Client: The target is a DinB superfamily protein from Actinomycetes: MTEKSTLLMFLRAQRESVLAILDGLGEEALTTAVFPSGWTPLGMVEHLGDAERHWFQEVVTGRVDSGEPASRTPAAVFAYYRAQCRRSDEIFAATPLSAPPRGRHPGPLADEITDLRGVVLHVIEETARHAGHLDVARELLDGRTGLGPR

The starting minibinder is: MALDFRSRQERFNFREVVYNYDRYNRRQRDRAYDFMRDLLRDNGVDLSSRRDVEDFIERYRRQFGLGI

Computed backbone of the complex, before any changes:
């Protein structure tokens, strides 16, 4: 196992957790806010697609070269997420881990995320954290659990 | 207060600051203040004091949450 293949394995595992915990939910459940904070499972999937797009396309390559969701339907939002993930994998494969970003992150982590290695570690972290939020939401919606108690 | 983001990137980065603010170290919070003040001003919201910006982040997190 190379460092790149290990990082990609963990990133893909988090993406699969997101998709698996939402599998079988209909549109009503996917658009229900079960917490006072108001987020929905479908909105979270779109947010995670935006994270993939921002970090790999805008920050690593400096360019956005994939589209936006065709609509706000579940099918369109999941297709968007999967498309951003595929583009991320292509960028990851083509870029050395030590390569500095060609674009600029405008937020507070700009000084800490200085190469592809930092980018992929952060996307792993963000996807995993929100997969945990989705685990709890799924349990509240219909009692199904993701990876179980932690 | 309703924000009208000019791009997906702007919306994403605003949400990232709100989601993670409590987890930032001191230097990251300083940069988050600068980022958020500038973003809010670009959206027609001029909060000029650090406390006002930090109160906005906390209120947004509590009342609107992730808003996704």
């Amino acid at each position: 196992m190379t460092e790149k293949s290990t990082l990609l394995m963990f990133l893909r595992a988090q993406r699969e957790s997101v998709l698996a915990i939402l599998d079988g939910l209909g549109e009503e459940a996917l658009t229900t806010a079960v917490f006072p904070s108001g987020w929905t499972p479908l909105g979270m999937v779109e947010h995670l697609g935006d994270a993939e797009r921002h970090w790999f396309q805008e920050v690593v390559t400096g360019r956005v070269d994939s589209g936006e969701p065709a609509s706000r339907t579940p099918a369109a939002v999941f297709a968007y997420y999967r498309a951003q993930c595929r583009r991320s994998d292509e960028i990851f494969a083509a870029t050395p881990l030590s390569a500095p970003p060609r674009g600029r992150h405008p937020g507070p982590l700009a000084d800490e995320i200085t190469d592809l290695r930092g980018v992929v570690l952060h996307v792993i972290e963000e996807t995993a954290r929100h997969a945990g939020h989705l685990d709890v939401a799924r349990e509240l919606l219909d009692g199904r659990t993701g990876l179980g108690p932690r | 207060m309703a924000l009208d983001f000019r791009s997906r990137q702007e919306r994403f980065n605003f949400r990232e600051v709100v989601y993670n603010y409590d987890r930032y170290n001191r230097r990251q919070r300083d940069r988050a203040y600068d980022f958020m003040r500038d973003l809010l001003r670009d959206n027609g919201v001029d909060l000029s004091s650090r406390r006002d910006v930090e109160d906005f982040i906390e209120r947004y997190r509590r009342q609107f949450g992730l808003g996704i």

Every structure and outcome here is computed rather than measured.

The binder's Q28, in helix 2, rests against the target's L109 and E112. Is Q28F favourable or unfavourable for binding?

Consultant: Strongly unfavourable, by prediction. The ring keeps both neighbours and adds the target's P108. Perhaps a bulky, nonpolar group suits the acidic E112 poorly.

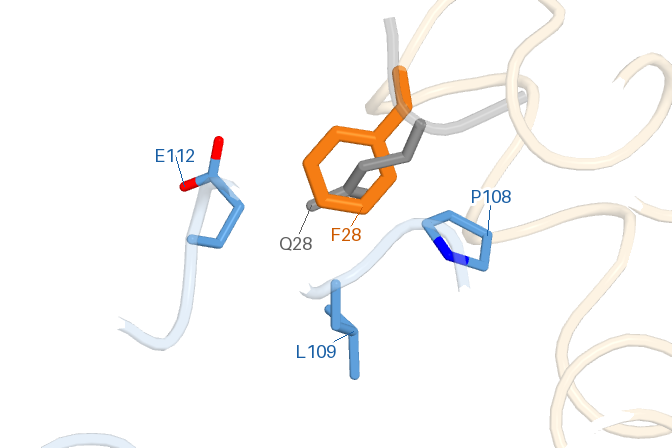
Q28F beside target P108, L109 and E112, with the old side chain gray, the new one orange and target residues blue. Dashes in these pictures mark polar contacts in a single prediction; a bond that most other predictions lack is treated as absent in the text.

Client: The binder's R31 touches target P108, hydrogen-bonds to its backbone and forms salt bridges with D111 and E112. Is binding worse or better with R31Y?

Consultant: Far worse in the model, with no reliable placement. Tyrosine has no positive charge, so losing the salt bridges is a likely cause.

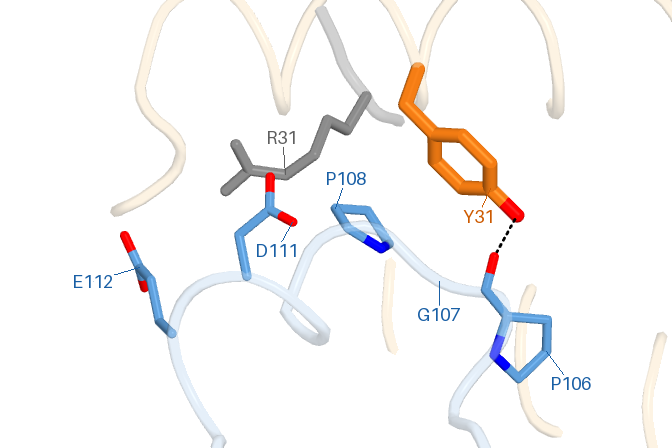
R31Y near target P108, D111 and E112.

Client: Back at the glutamine beside target L109 and E112, should the Q28T mutant bind worse than the incumbent, our best design so far?

Consultant: Yes, it is expected to bind worse. Threonine touches only the target's P108, apparently too short to reach glutamine's partners.

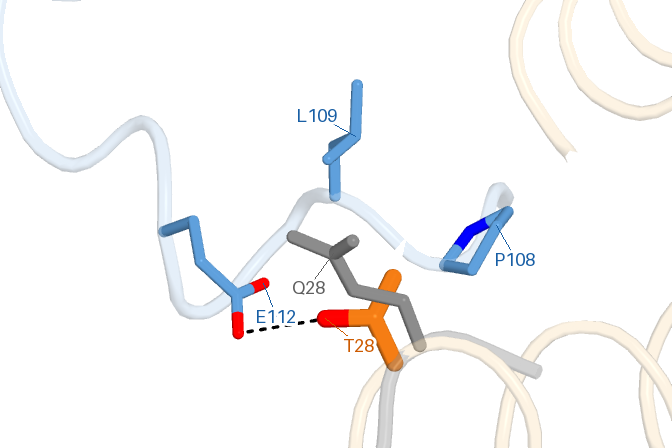
Q28T with target P108, L109 and E112.

Client: In helix 1, the binder's E16 hydrogen-bonds to target H122 but lies near the like-charged E126. Is E16Y worth pursuing?

Consultant: No, predicted binding falls sharply. The mutant has no dependable pose, so I can only suggest that the large ring fits this polar site badly.

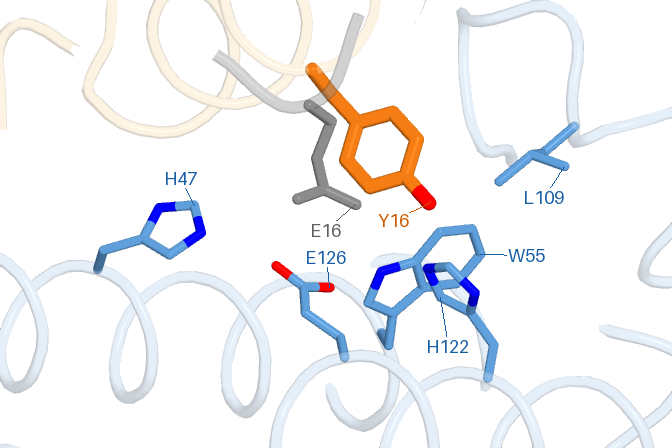
E16Y near target H47, H122 and E126.

Client: The binder's F12 nestles among the target's helical residues H47, D50, A51, H54 and W55. True or false: F12Q weakens binding.

Consultant: True, it is predicted to become much weaker, and its placement is uncertain. A flexible amide probably cannot replace the ring's broad packing surface.

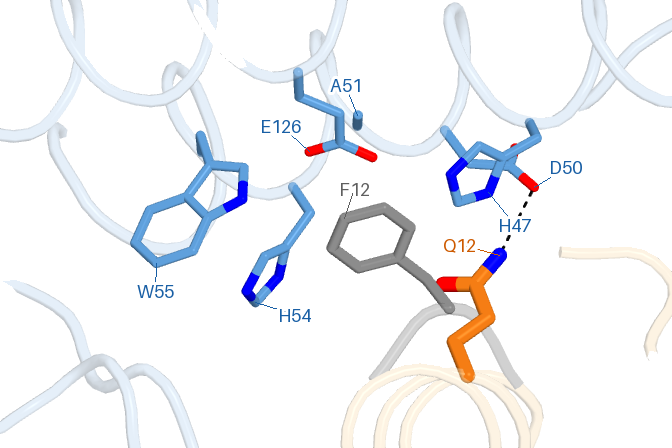
F12Q among target H47, D50, A51, H54 and W55.

Client: F12N puts a shorter amide in the same pocket. Is that affinity-enhancing, affinity-reducing or neutral?

Consultant: Strongly affinity-reducing, as computed. Again no trustworthy pose emerges, and asparagine would presumably fill even less of the pocket.

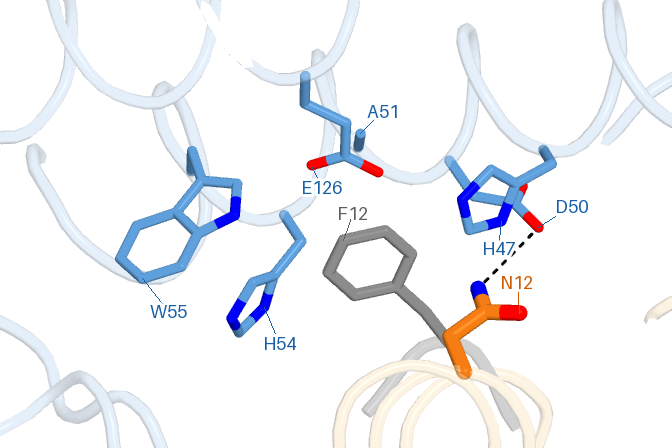
F12N among target H47, H54 and W55.

Client: And is F12S, which trades that ring for a small hydroxyl side chain, favourable or unfavourable?

Consultant: Very unfavourable in the prediction, with no settled pose. Serine likely leaves the target's histidines and tryptophan little to pack against.

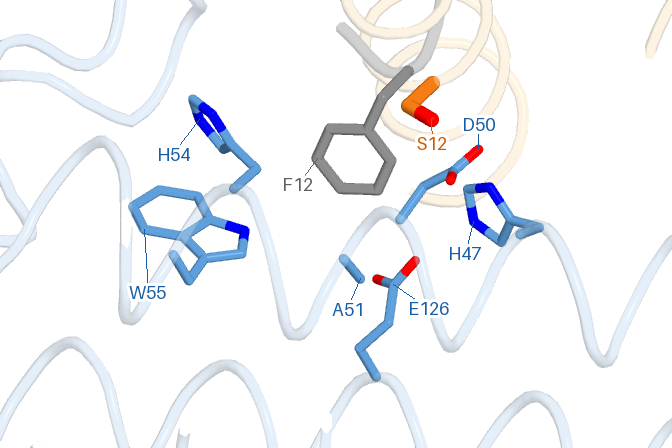
F12S with target H47, H54 and W55.

Client: Next door, the binder's N13 leans on P106 in a target loop. Is binding worse or better with N13V?

Consultant: Better, the model says, so this mutant becomes the incumbent. Valine still meets P106, and its nonpolar surface plausibly suits the proline ring. Contacts shift elsewhere too: the binder's Q9 gains a hydrogen bond to target H54, which may contribute.

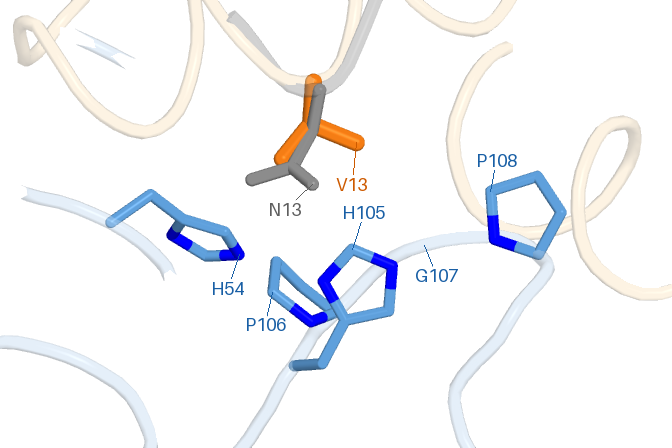
N13V beside target H54, H105 and P106.

Client: The binder's Q9 now hydrogen-bonds to target H54 and E58 and touches P106. Should Q9S bind worse than the incumbent?

Consultant: No, it is expected to bind better, and Q9S is carried forward with N13V. Serine stays against H54 and E58 and keeps the bond to H54. The binder's V13 now reaches H54 too, so the smaller side chain may let the helix settle more snugly.

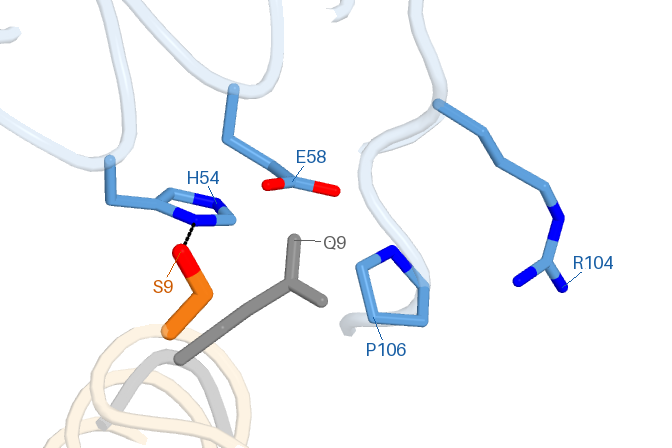
Q9S near target H54, E58 and P106.

Client: The binder's F12 still occupies the pocket lined by target H47, H54 and W55. Is F12Y worth pursuing?

Consultant: Not for binding, which is predicted to stay about the same, so phenylalanine remains. Tyrosine preserves the packing and adds hydrogen bonds to target W55 and E126. These may only repay the cost of stripping water from its hydroxyl.

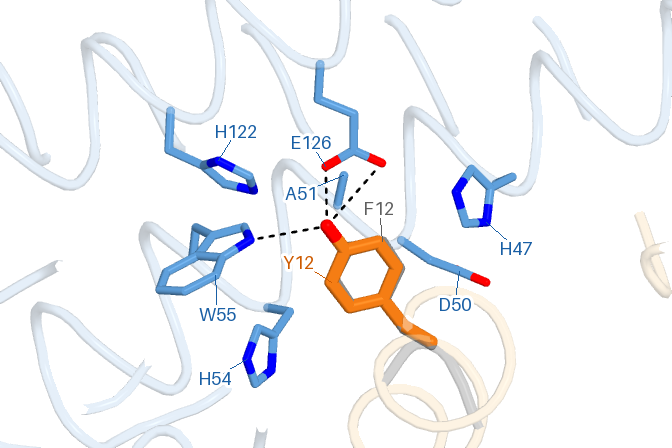
F12Y among target H47, H54, W55 and E126.

Client: The binder's R50, in helix 3, makes no lasting contact with the target. True or false: R50I weakens binding.

Consultant: False; modelled binding barely shifts, and the mutation is not kept. Isoleucine doesn't engage the target either, which probably explains it.

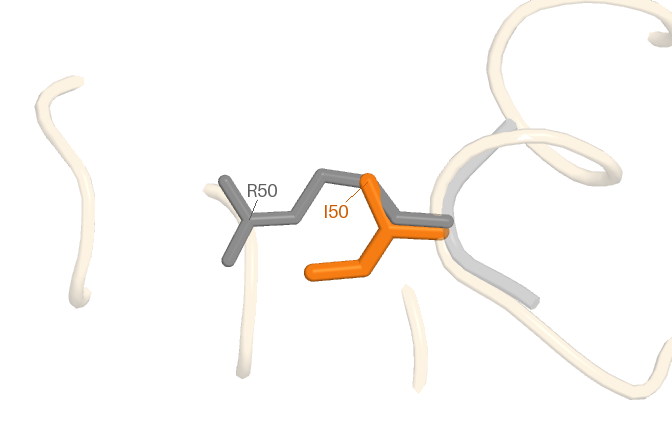
R50I, with no target residue close enough to draw.

Client: Y24, in a binder loop, lies against target P108. How would you classify Y24V?

Consultant: Affinity-reducing, by prediction. Valine holds no consistent contact with the target, suggesting that it lacks the reach to cover the proline from this loop.

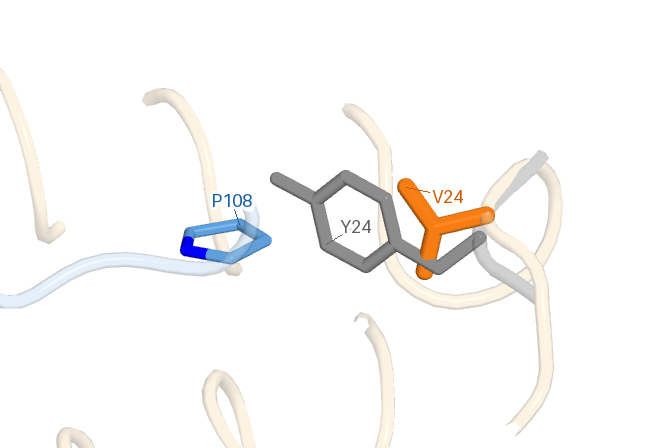
Y24V with target P108.

Client: The binder's Y19 touches target H130 and H133, hydrogen-bonding to the latter. Is Y19R favourable or unfavourable?

Consultant: Neither; it looks neutral in the model, and the incumbent stands. Arginine retains the H130 contact and the H133 bond, which seems to suffice even with the target's positive R129 nearby.

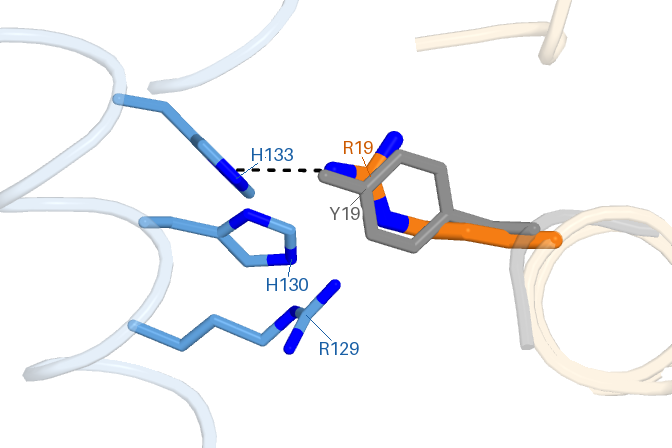
Y19R near target R129, H130 and H133.

Client: The binder's R8 forms salt bridges with target E46 and D50, hydrogen-bonds to Y80 and lies along R53, E68 and P69. Is binding worse or better with R8K?

Consultant: Worse, as computed. Lysine keeps both salt bridges but loses the Y80 bond and the P69 contact, and comes near the target's positive R72. Arginine's broad, hydrogen-bonding tip appears to matter beyond its charge.

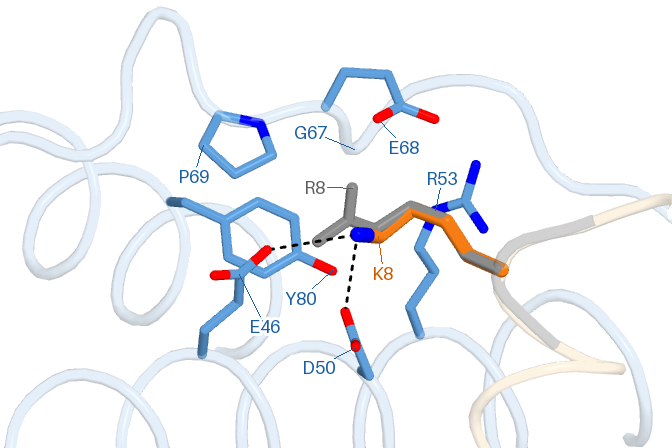
R8K among target E46, D50, R53, E68 and Y80.

Client: In helix 2, the binder's F35 rests on target P106. Should F35L bind worse than the incumbent?

Consultant: Yes, it is expected to be far worse. Leucine only grazes target P106 and G107, and the binder's S9 loses its hold on target H54. Aromatic faces pack well against proline, which may be what leucine lacks.

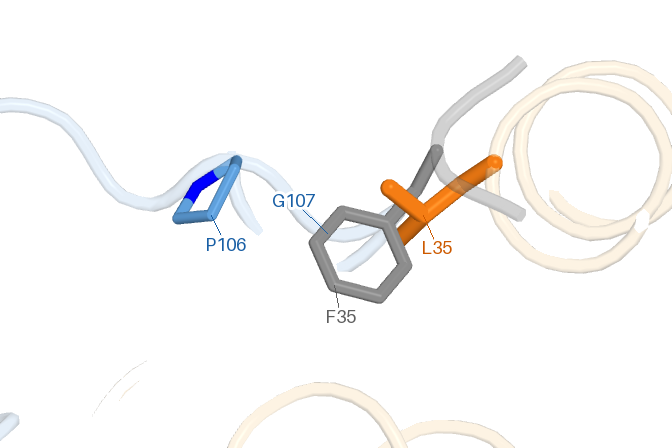
F35L beside target P106 and G107.

Client: R8D reverses the charge that pairs with target E46 and D50. Is that mutant worth pursuing?

Consultant: No, its predicted binding is worse. Aspartate pairs with the target's R53 instead, but sits near the acidic E68, and the binder's R11 loses its bridge to E46. The new pairing probably cannot make up for those lost.

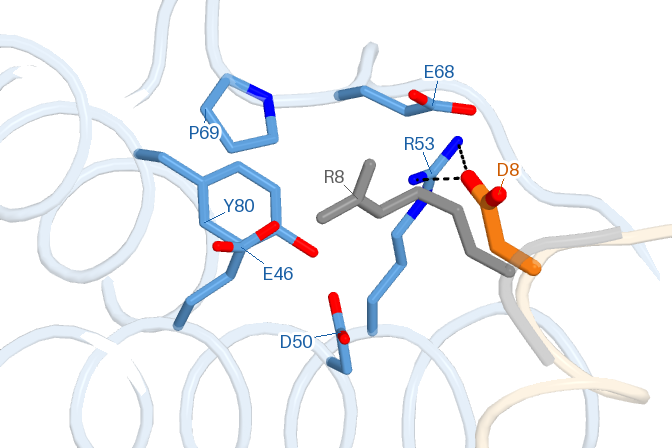
R8D among target E46, D50, R53 and E68.

Client: In the incumbent, Q28 touches target P108, L109 and E112. True or false: Q28V weakens binding.

Consultant: True, it becomes weaker in the model. Valine keeps the same neighbours, so those contacts don't explain it, although the binder's F35 slips off target P106. Glutamine's combination of length and polarity may be what all its replacements miss.

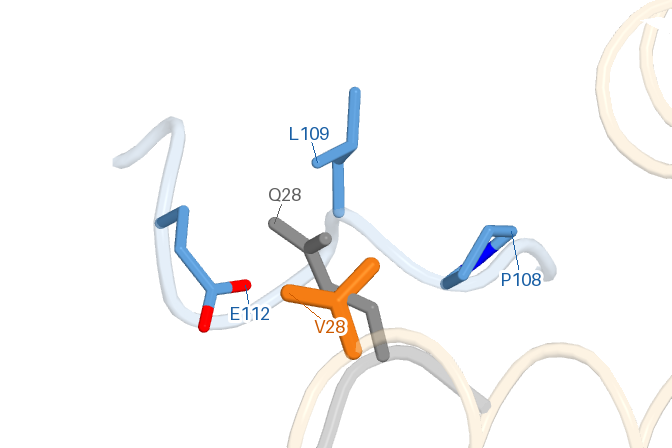
Q28V with target P108, L109 and E112.

Client: F12R replaces the ring among target H47, D50, A51, H54 and W55 with a positive side chain. Is it affinity-enhancing, affinity-reducing or neutral?

Consultant: Strongly affinity-reducing, by prediction. Arginine gains a salt bridge to target E126 but keeps only A51 and H54 of the old neighbours. A charge pair seems a poor substitute for aromatic packing here.

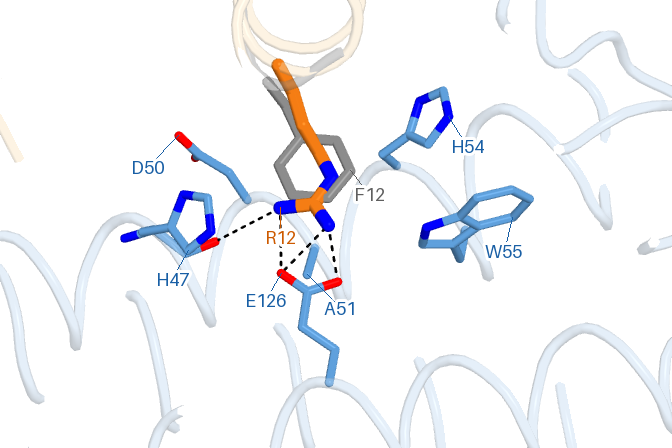
F12R among target A51, H54, W55 and E126.

Client: Which design is best overall?

Consultant: The one carrying N13V and Q9S. It is predicted to bind far better than the start, with a confidently modelled interface: MALDFRSRSERFVFREVVYNYDRYNRRQRDRAYDFMRDLLRDNGVDLSSRRDVEDFIERYRRQFGLGI

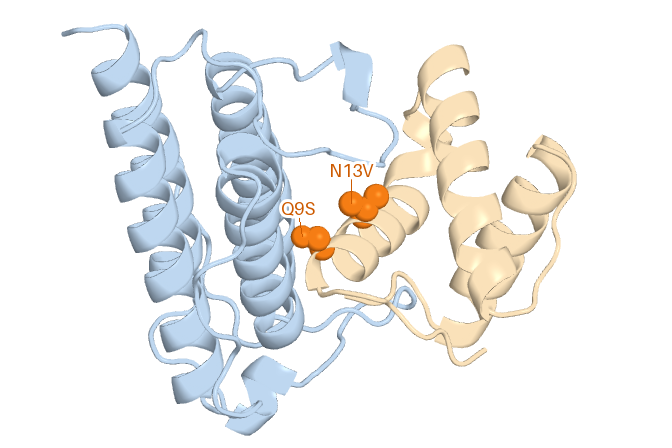
The final complex, with the target pale blue, the binder pale orange and the Q9S and N13V side chains as orange spheres.

Client: So what does this target want from a binder?

Consultant: In binder helix 1, the predictions favor phenylalanine or tyrosine at 12 for the target's H47, H54 and W55 pocket, with a small serine at 9 and a nonpolar valine at 13. They prefer arginine at 8, which joins the binder's R11 against target E46 and D50, and glutamate over tyrosine at 16. Position 19 accepts tyrosine or arginine.

Along the target's stretch from P106 to E112, they favor aromatic rings at binder positions 24 and 35 for the prolines, glutamine at 28, and arginine at 31 for the acidic pair. They argue against trading those rings for smaller aliphatic groups, putting a nonaromatic polar or charged residue at 12, or giving up the arginines at 8 and 31.